Mutating an antibody Fv against a halobacterial universal stress protein

The target is a nucleotide-binding universal stress protein (UspA family) from Halobacteria, or possibly one domain of it: MDLLVALDDSEPGWAALEYALEEHPEADITVTHVVDLSESGYGEFAHLGSDTMAERRRERAEELFEEARERATGREPPAEIETELLEGPPATEIIELAAERGVDRICVGSHGRTGVSRILLGSVAERIARRAPVPVTIVR

The starting antibody Fv is: VH: QVQLVQSGAEVRKPGASVKVSCKASGDTFSKDTVSWVRQAPGQGLEWMGSIDLLLDSAAYAQKFQGRVTITADESTSTAYMELSSLRSEDTAIYYCARFDLGLVAADSWGKGTLVTVSS VL: DIQMTQSPSTLSASIGDRVTITCRASEGNPNTVAWYQQKPGKAPKLLIYKGSNLQSGAPSRFSGSGSGTDFTLTISSLQPDDFATYYCQQHRRRILTFGGGTKLEIK

The two are predicted to dock like this:
Amino acid sequence: MDLLVALDDSEPGWAALEYALEEHPEADITVTHVVDLSESGYGEFAHLGSDTMAERRRERAEELFEEARERATGREPPAEIETELLEGPPATEIIELAAERGVDRICVGSHGRTGVSRILLGSVAERIARRAPVPVTIVR
Amino acid sequence: QVQLVQSGAEVRKPGASVKVSCKASGDTFSKDTVSWVRQAPGQGLEWMGSIDLLLDSAAYAQKFQGRVTITADESTSTAYMELSSLRSEDTAIYYCARFDLGLVAADSWGKGTLVTVSS
Amino acid sequence: DIQMTQSPSTLSASIGDRVTITCRASEGNPNTVAWYQQKPGKAPKLLIYKGSNLQSGAPSRFSGSGSGTDFTLTISSLQPDDFATYYCQQHRRRILTFGGGTKLEIK
Repeated sequence: MDLLVALDDSEPGWAALEYALEEHPEADITVTHVVDLSESGYGEFAHLGSDTMAERRRERAEELFEEARERATGREPPAEIETELLEGPPATEIIELAAERGVDRICVGSHGRTGVSRILLGSVAERIARRAPVPVTIVR
Repeated sequence: QVQLVQSGAEVRKPGASVKVSCKASGDTFSKDTVSWVRQAPGQGLEWMGSIDLLLDSAAYAQKFQGRVTITADESTSTAYMELSSLRSEDTAIYYCARFDLGLVAADSWGKGTLVTVSS
Repeated sequence: DIQMTQSPSTLSASIGDRVTITCRASEGNPNTVAWYQQKPGKAPKLLIYKGSNLQSGAPSRFSGSGSGTDFTLTISSLQPDDFATYYCQQHRRRILTFGGGTKLEIK
């Protein structure tokens, strides 16, 4: 069973990884994170610092993947995961990777780091659920 | 089944632009991608770009970057391809196709639109 | 962008022959490979998807296989209806790349 987990540094994102590890302990798991540079965006002015911000986001992604590996290898029995860093629109990149790899399922958190209103399904999770060519598990 | 109906043949002069339409009938596009593929006389198939209607996300072949714009109107199930700065080598049949991500393949094709670029 | 090398560019064969057409990609895997048939004056038609899956309505004499970046289309016993041009196609990171085509002609 090939499983794709979309991870960010949010409670639901980590819950999605933990769900995959607990419920599918023999699956081949790929953990992905998407750097979305379009979020910097008030037109061209956002680009004055964009190289530095992009590098910082990539560095944070590598830290995120390192923690994901630590959680996987710390399990009984230990699990190994693969990681894939993507750049672009999050839902698009996740869906395209799932199709390209021929995964059996996508696991994703119900929303990201946005804090104030947590009763809504995040736009990325909604788009993945509506568009993905495979089953999607949404974790809270 | 999806049927793709393309706009009629076009004749243009070098330097002009052309816009070809592709309307889906039957099923909606909402879970699929529309791809644009051209074929010059006696030549092979050449991918130009694609658009995902639901995600409003387009991708383009590097050769056409800056000259091609692909758009879509989900409410009418119609995709558009516009090619600018036309040259005689752009004379070709332009196909639209539904690219199904579940199959990772184009499973439905329009009949093609002939675009002729001549002085 | 992916480079796709399709061979042969032209193939002459007789009815009943076993025919093999190959594609080599600079990167990718069989899961993202499709094969198309195109007859003169017609749009391409999907034959094989995900490397080895036969499209509904395609004749069972067509088969696809591949490993790594090498992919093949095989026609086990050539029929009159099979004289056409064949294209492989790779999908990767939203980019489509077609092979140059193989024109299959009567010997």

The site lies mainly on two helices. One presents Ala91, Thr92, Ile95, Ala99 and the acidic Glu93, Glu96 and Glu100. The other presents Arg127, Arg130 and Arg131, with Pro133 in a nearby loop. Binder residues carry H: (heavy) or L: (light) and are numbered sequentially along each chain; unprefixed residues belong to the target. All structures and binding effects here are model predictions, and experiments might disagree.

If you make H:D52Y/H:L101W/L:T32Y in the starting binder, predicted binding drops sharply. H:Asp52 in CDR-H2 forms a salt bridge with Arg131, H:Leu101 in CDR-H3 packs against Ala99, Arg131 and Pro133, and L:Thr32 rests on Glu100. The three aromatics remove a charge and may crowd the interface, but with no reliable pose we cannot see which matters.

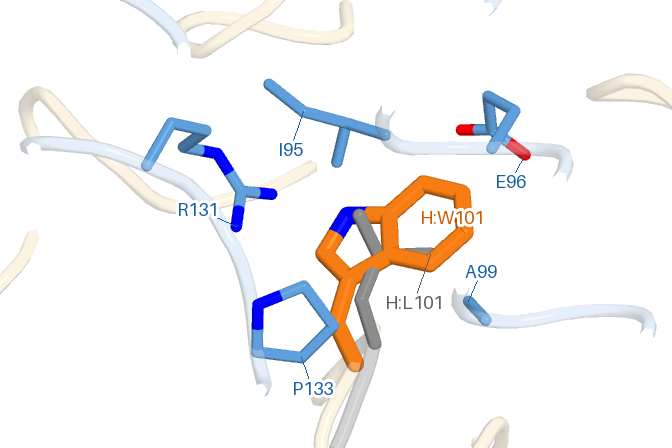
H:L101W overlaid on the earlier pose near Ala99, Arg131 and Pro133, with the old side chain gray, the new one orange and target residues blue. These views use one predicted model apiece and draw its polar contacts as dashes; the text counts only contacts that most of the models share.

With H:L55F in place, predicted binding is weaker than for the starting design. H:Leu55 in CDR-H2 sits against Ala91, Thr92, Arg127 and Arg131. Phenylalanine keeps these contacts and reaches Ile95, but H:Asp52 stops packing on Arg131. The larger ring may gain its contact at a neighbor's expense.

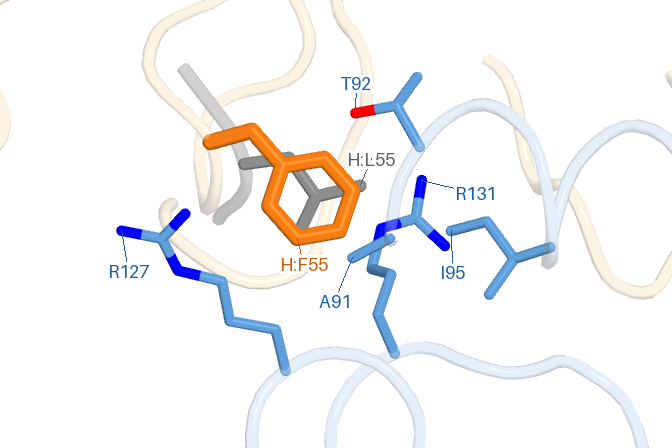
H:L55F among Ala91, Thr92, Ile95, Arg127 and Arg131.

The change H:D52A/H:S57V/L:N29S/L:R94Q is predicted to be strongly destabilizing for binding, and no pose can be trusted. H:Ser57 and L:Asn29 only graze the target, but H:Asp52 pairs with Arg131 and L:Arg94 in CDR-L3 pairs with Glu93. Losing both salt bridges is a plausible cause.

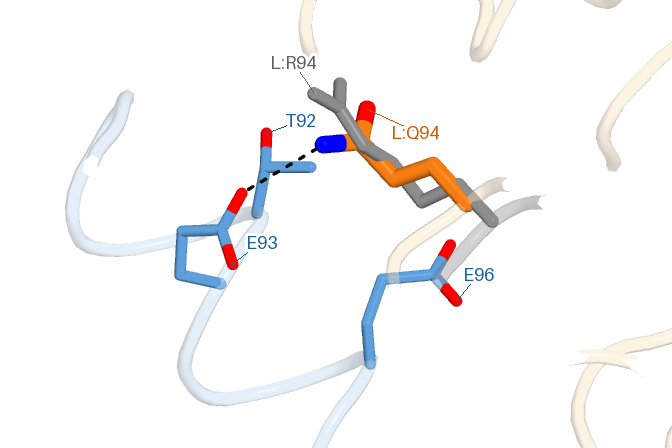
L:R94Q with Thr92, Glu93 and Glu96.

Make H:D32G/L:N31D/L:R92K, and predicted binding falls steeply, leaving the pose unresolved. H:Asp32 brushes Arg131, L:Asn31 brushes Glu100, and L:Arg92 forms a salt bridge with Glu100. Lysine keeps the positive charge, whereas the new aspartate could repel that glutamate.

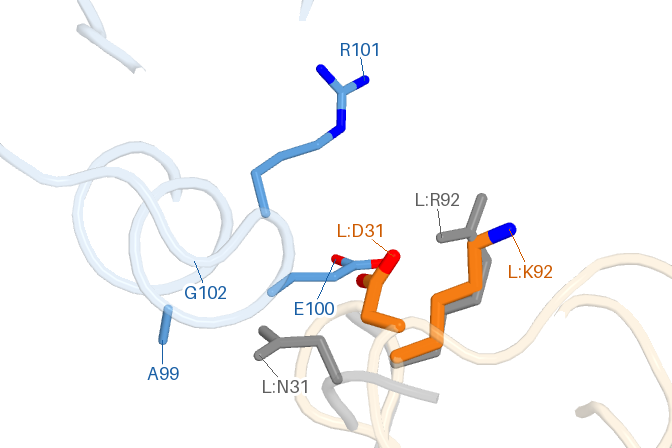
L:N31D and L:R92K overlaid on the earlier pose beside Glu100 and Arg101.

With H:L54I/H:L55T/H:S57L/L:R93D, modelled binding is far weaker, again without a dependable pose. The two leucines supply nonpolar packing around Arg131, and threonine offers less of it. L:Arg93 pairs with Glu84, so aspartate reverses a charge facing acidic surface. Either could contribute.

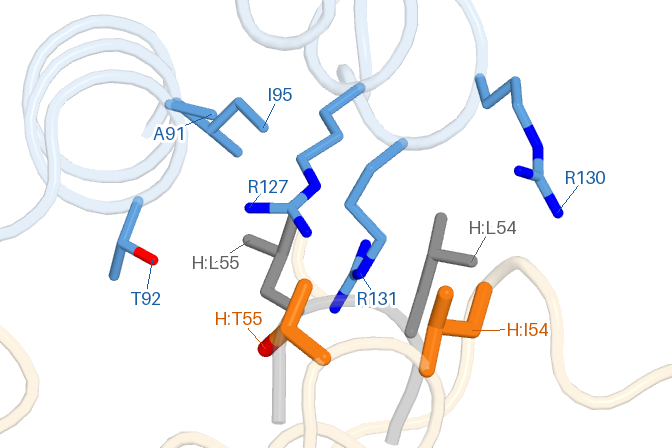
H:L55T and H:L54I overlaid on the earlier pose near Thr92, Arg130 and Arg131.

The combination H:T33W/L:N31A/L:H91Y/L:R92H comes out as strongly destabilizing for predicted binding. It replaces the side chains of three polar partners: H:Thr33 hydrogen-bonds to Arg131, L:His91 hydrogen-bonds to Glu96, and L:Arg92 pairs with Glu100. No credible pose remains to separate their effects.

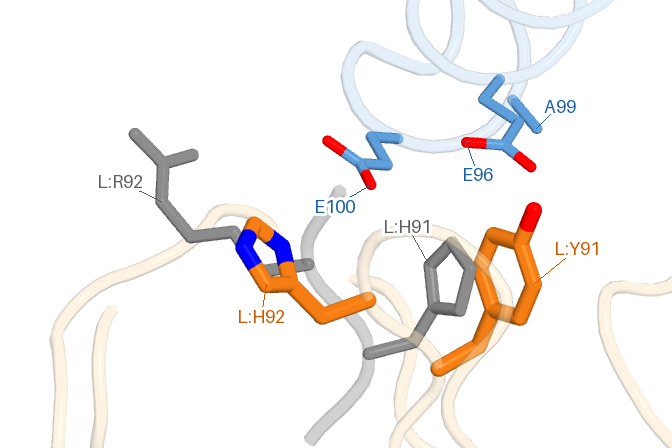
L:H91Y and L:R92H with Glu96, Ala99 and Glu100.

If you make H:L101Q/L:T32H/L:R92K, binding is expected to go far down, and the binder finds no settled position. Glutamine is a polar substitute for the leucine lying against Ala99 and Pro133, which may be costly, though the other mutations also disturb two contacts with Glu100.

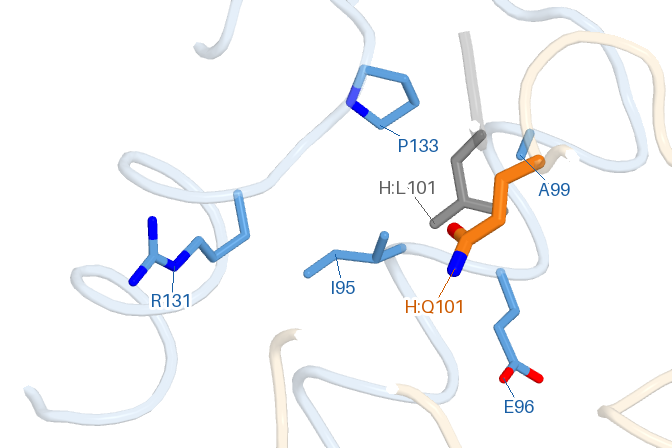
H:L101Q with Ala99, Arg131 and Pro133.

With L:R94D alone, predicted binding is much weaker and the pose becomes uncertain. The arginine lies along Thr92 and Glu96 and pairs with Glu93. Aspartate is too short to copy that packing and probably repels both glutamates. Here the loss can be assigned to one position.

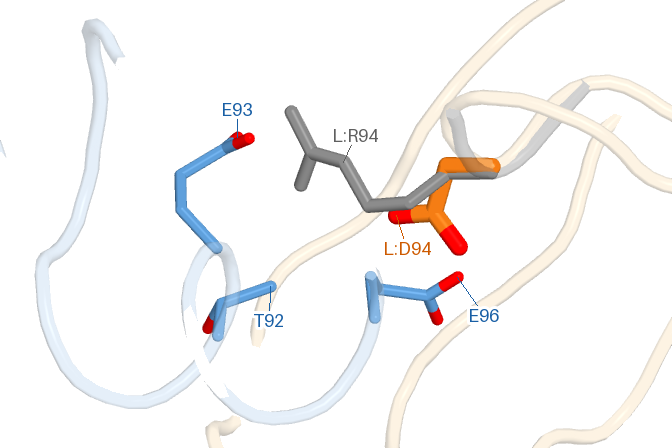
L:R94D overlaid on the earlier pose beside Thr92, Glu93 and Glu96.

The change H:S57V/L:N31R/L:R94L is predicted to destabilize binding, and the binder shifts. L:Leu94 loses the salt bridge and only grazes Glu96, L:Arg31 brushes Glu100, and H:Val57 makes no lasting contact. H:Leu55 leaves Ala91 and Thr92. New contacts, including H:Val104 on Glu100 and L:Lys50 with the Ala99 backbone, apparently do not compensate.

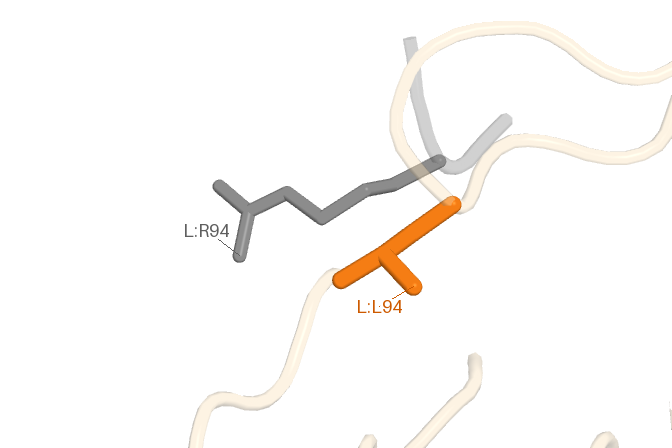
L:R94L with the old binder overlaid on the new pose and no target residue close enough to draw.

Make just H:D52N, and predicted binding plunges, with no reliable pose. Asparagine has nearly the size and shape of aspartate but no charge, so this is good evidence that the salt bridge to Arg131 matters. It may also explain part of the losses with tyrosine and alanine here.

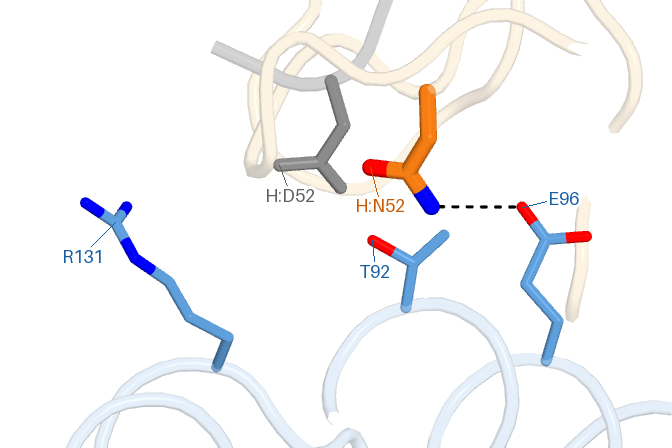
H:D52N with Thr92, Glu96 and Arg131.

With H:L54I/H:S57D/H:L101Y/L:R92K in place, predicted binding is stronger than for the starting design, and this becomes the best design so far. H:Tyr101 gives up Ala99, keeps Arg131 and Pro133, packs on Ile95 and Glu96, and hydrogen-bonds to Glu96. A ring with a hydroxyl seems suited to this partly nonpolar, partly acidic patch. H:Ile54 keeps the leucine's contacts, H:Asp57 packs on Thr92, and H:Asp56 gains a salt bridge to Arg127. L:Arg93 switches from Glu84 to Glu93.

There are losses too: L:Lys92 only brushes Glu100, H:Thr33 loses its hydrogen bond, and H:Asp52 keeps its salt bridge but not its packing. No single mutation can take the credit. Notice that H:L54I and L:R92K both appeared in much weaker predictions, so a poor combination does not condemn each member.

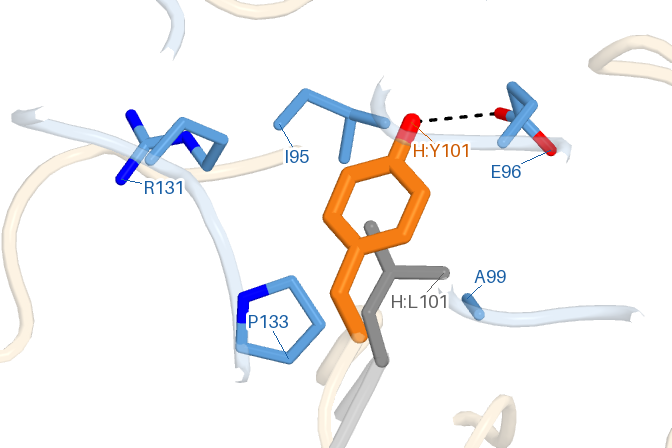
H:L101Y with Ile95, Glu96, Ala99, Arg131 and Pro133.

Applied to this new best, H:D52S/H:D57R/H:Y101T/L:N29Y is predicted to destabilize binding severely, leaving no convincing pose. It removes the charge paired with Arg131 and the tyrosine's broad contact, and replaces L:Asn29, which now hydrogen-bonds to the Glu100 backbone. Given H:D52N, the lost charge alone might suffice.

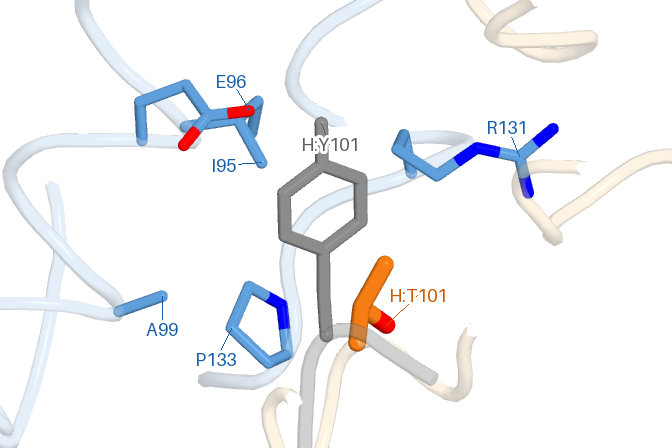
H:Y101T overlaid on the earlier pose near Ile95, Glu96, Arg131 and Pro133.

If you make H:T28S, predicted binding stays put, and the mutation is not kept. Neither side chain at this CDR-H1 position makes steady contact with the target, so removing a methyl group has little to disturb.

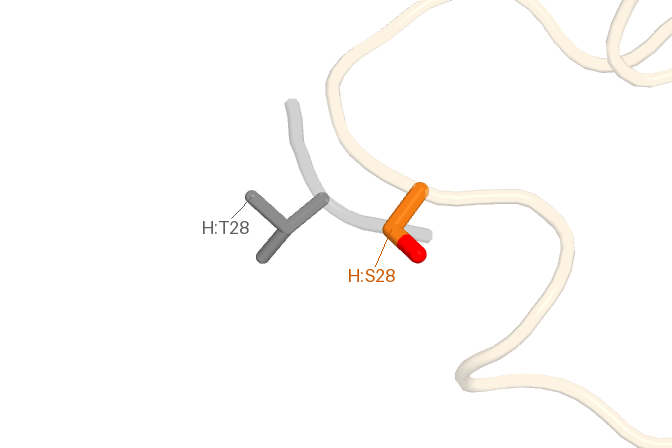
H:T28S with the old binder overlaid on the new pose and no target residue within drawing range.

With H:D32L, predicted binding is stronger than for the best design so far, and the mutation is carried forward. Aspartate and leucine at this CDR-H1 position both merely brush Arg131, so the contacts do not explain the gain. Being near an arginine evidently does not make every aspartate valuable.

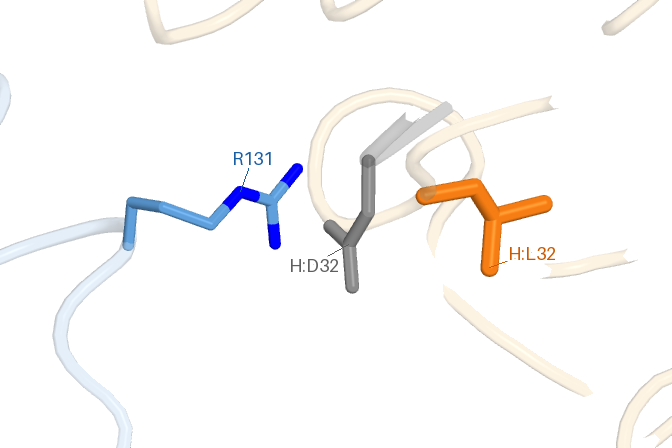
H:D32L beside Arg131.

The change H:L32F/H:T33I/H:I54L is destabilizing for predicted binding. H:Phe32 still only grazes Arg131, while H:Ile33 now packs on it, H:Leu55 meets Arg127, and L:Lys92 pairs with Glu100. However, H:Leu54 lacks the packing and backbone hydrogen bond that the isoleucine has by now formed with Arg127. H:Asp56 also loses its salt bridge there, and H:Leu55 leaves Ala91. A looser hold on Arg127 may outweigh the gains.

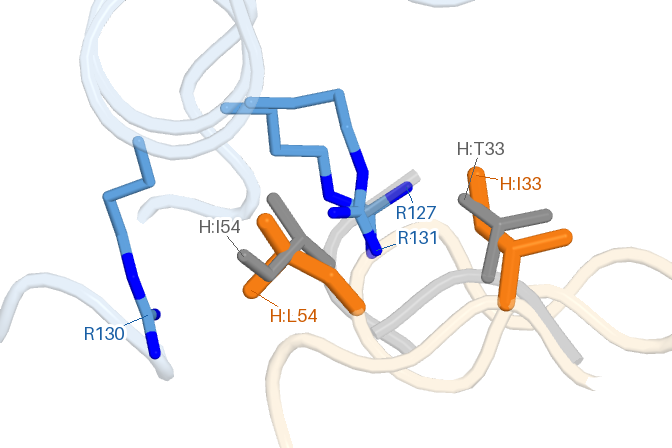
H:I54L and H:T33I with Arg127, Arg130 and Arg131.

Make H:L55F in the best design so far, and predicted binding drops sharply. The leucine packs on Ala91, Thr92 and Arg131, and this time phenylalanine yields no trustworthy pose. Losses in two backgrounds suggest that the spot suits leucine better than a bulky ring.

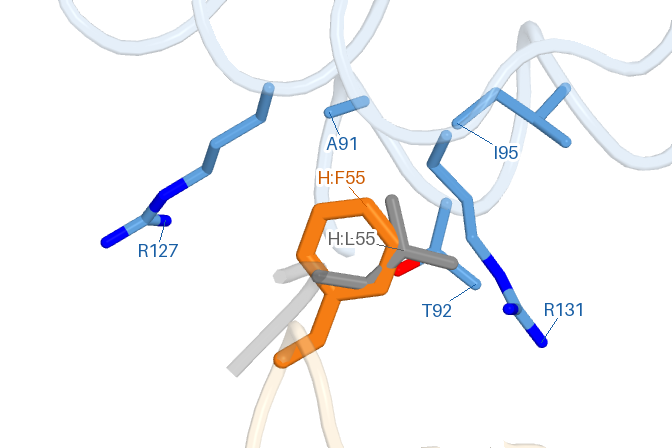
H:L55F with Ala91, Thr92, Ile95, Arg127 and Arg131.

With H:K31Q/H:G102A/L:V33L in place, predicted binding is stronger than for the best design so far, and all three are kept. H:Gln31 retains the backbone hydrogen bond to Arg131, H:Ala102 grazes Pro133 as glycine did, and L:Leu33 stays clear of the target. Removing a positive charge near the arginines or stiffening CDR-H3 might help, but the contacts offer no explanation.

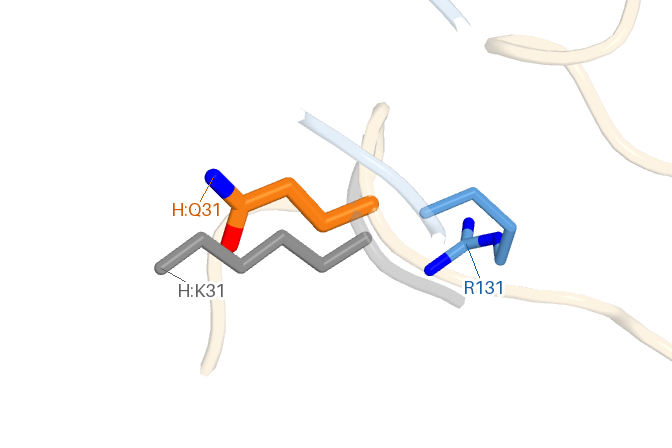
H:K31Q beside Arg131.

This is the best design overall, carrying H:K31Q/H:D32L/H:L54I/H:S57D/H:L101Y/H:G102A/L:V33L/L:R92K. Its predicted binding is far stronger than at the start, although the modelled interface is only moderately confident.

Its sequence is: VH: QVQLVQSGAEVRKPGASVKVSCKASGDTFSQLTVSWVRQAPGQGLEWMGSIDLILDDAAYAQKFQGRVTITADESTSTAYMELSSLRSEDTAIYYCARFDYALVAADSWGKGTLVTVSS VL: DIQMTQSPSTLSASIGDRVTITCRASEGNPNTLAWYQQKPGKAPKLLIYKGSNLQSGAPSRFSGSGSGTDFTLTISSLQPDDFATYYCQQHKRRILTFGGGTKLEIK

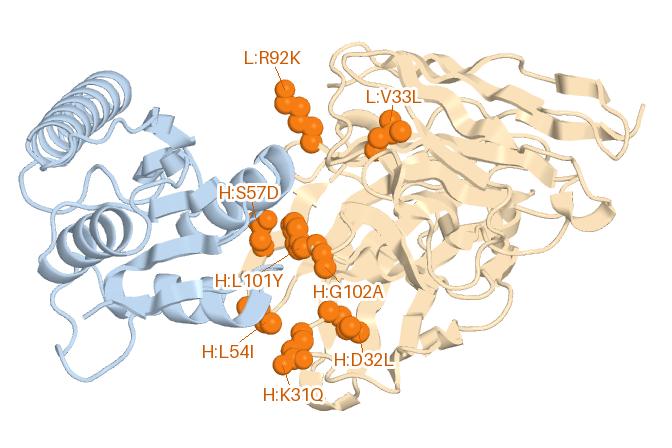
The final complex, with the target pale blue, the binder pale orange and side chains that differ from the start as orange spheres.

The predictions favor a heavy chain that surrounds Arg131, with a negatively charged H:Asp52 and a backbone hydrogen bond from H:Gln31. They favor aliphatic packing beside it: leucine at H:55 against Ala91 and Thr92 and, less certainly, isoleucine at H:54 against the three arginines. Tyrosine at H:101 spans Ile95, Glu96, Arg131 and Pro133, though it was never tested alone, and leucine is preferred over aspartate at H:32.

On the acidic helix, the predictions favor positive charge and hydrogen-bond donors from the light chain. L:Arg93 pairs with Glu93, L:Arg94 lies along Thr92 and Glu96, L:His91 bonds to Glu96, and L:Asn29 and L:Asn31 bond to the Glu100 backbone. The clearest things to avoid are neutralizing H:52, placing an acid at L:94 and enlarging H:55 to phenylalanine.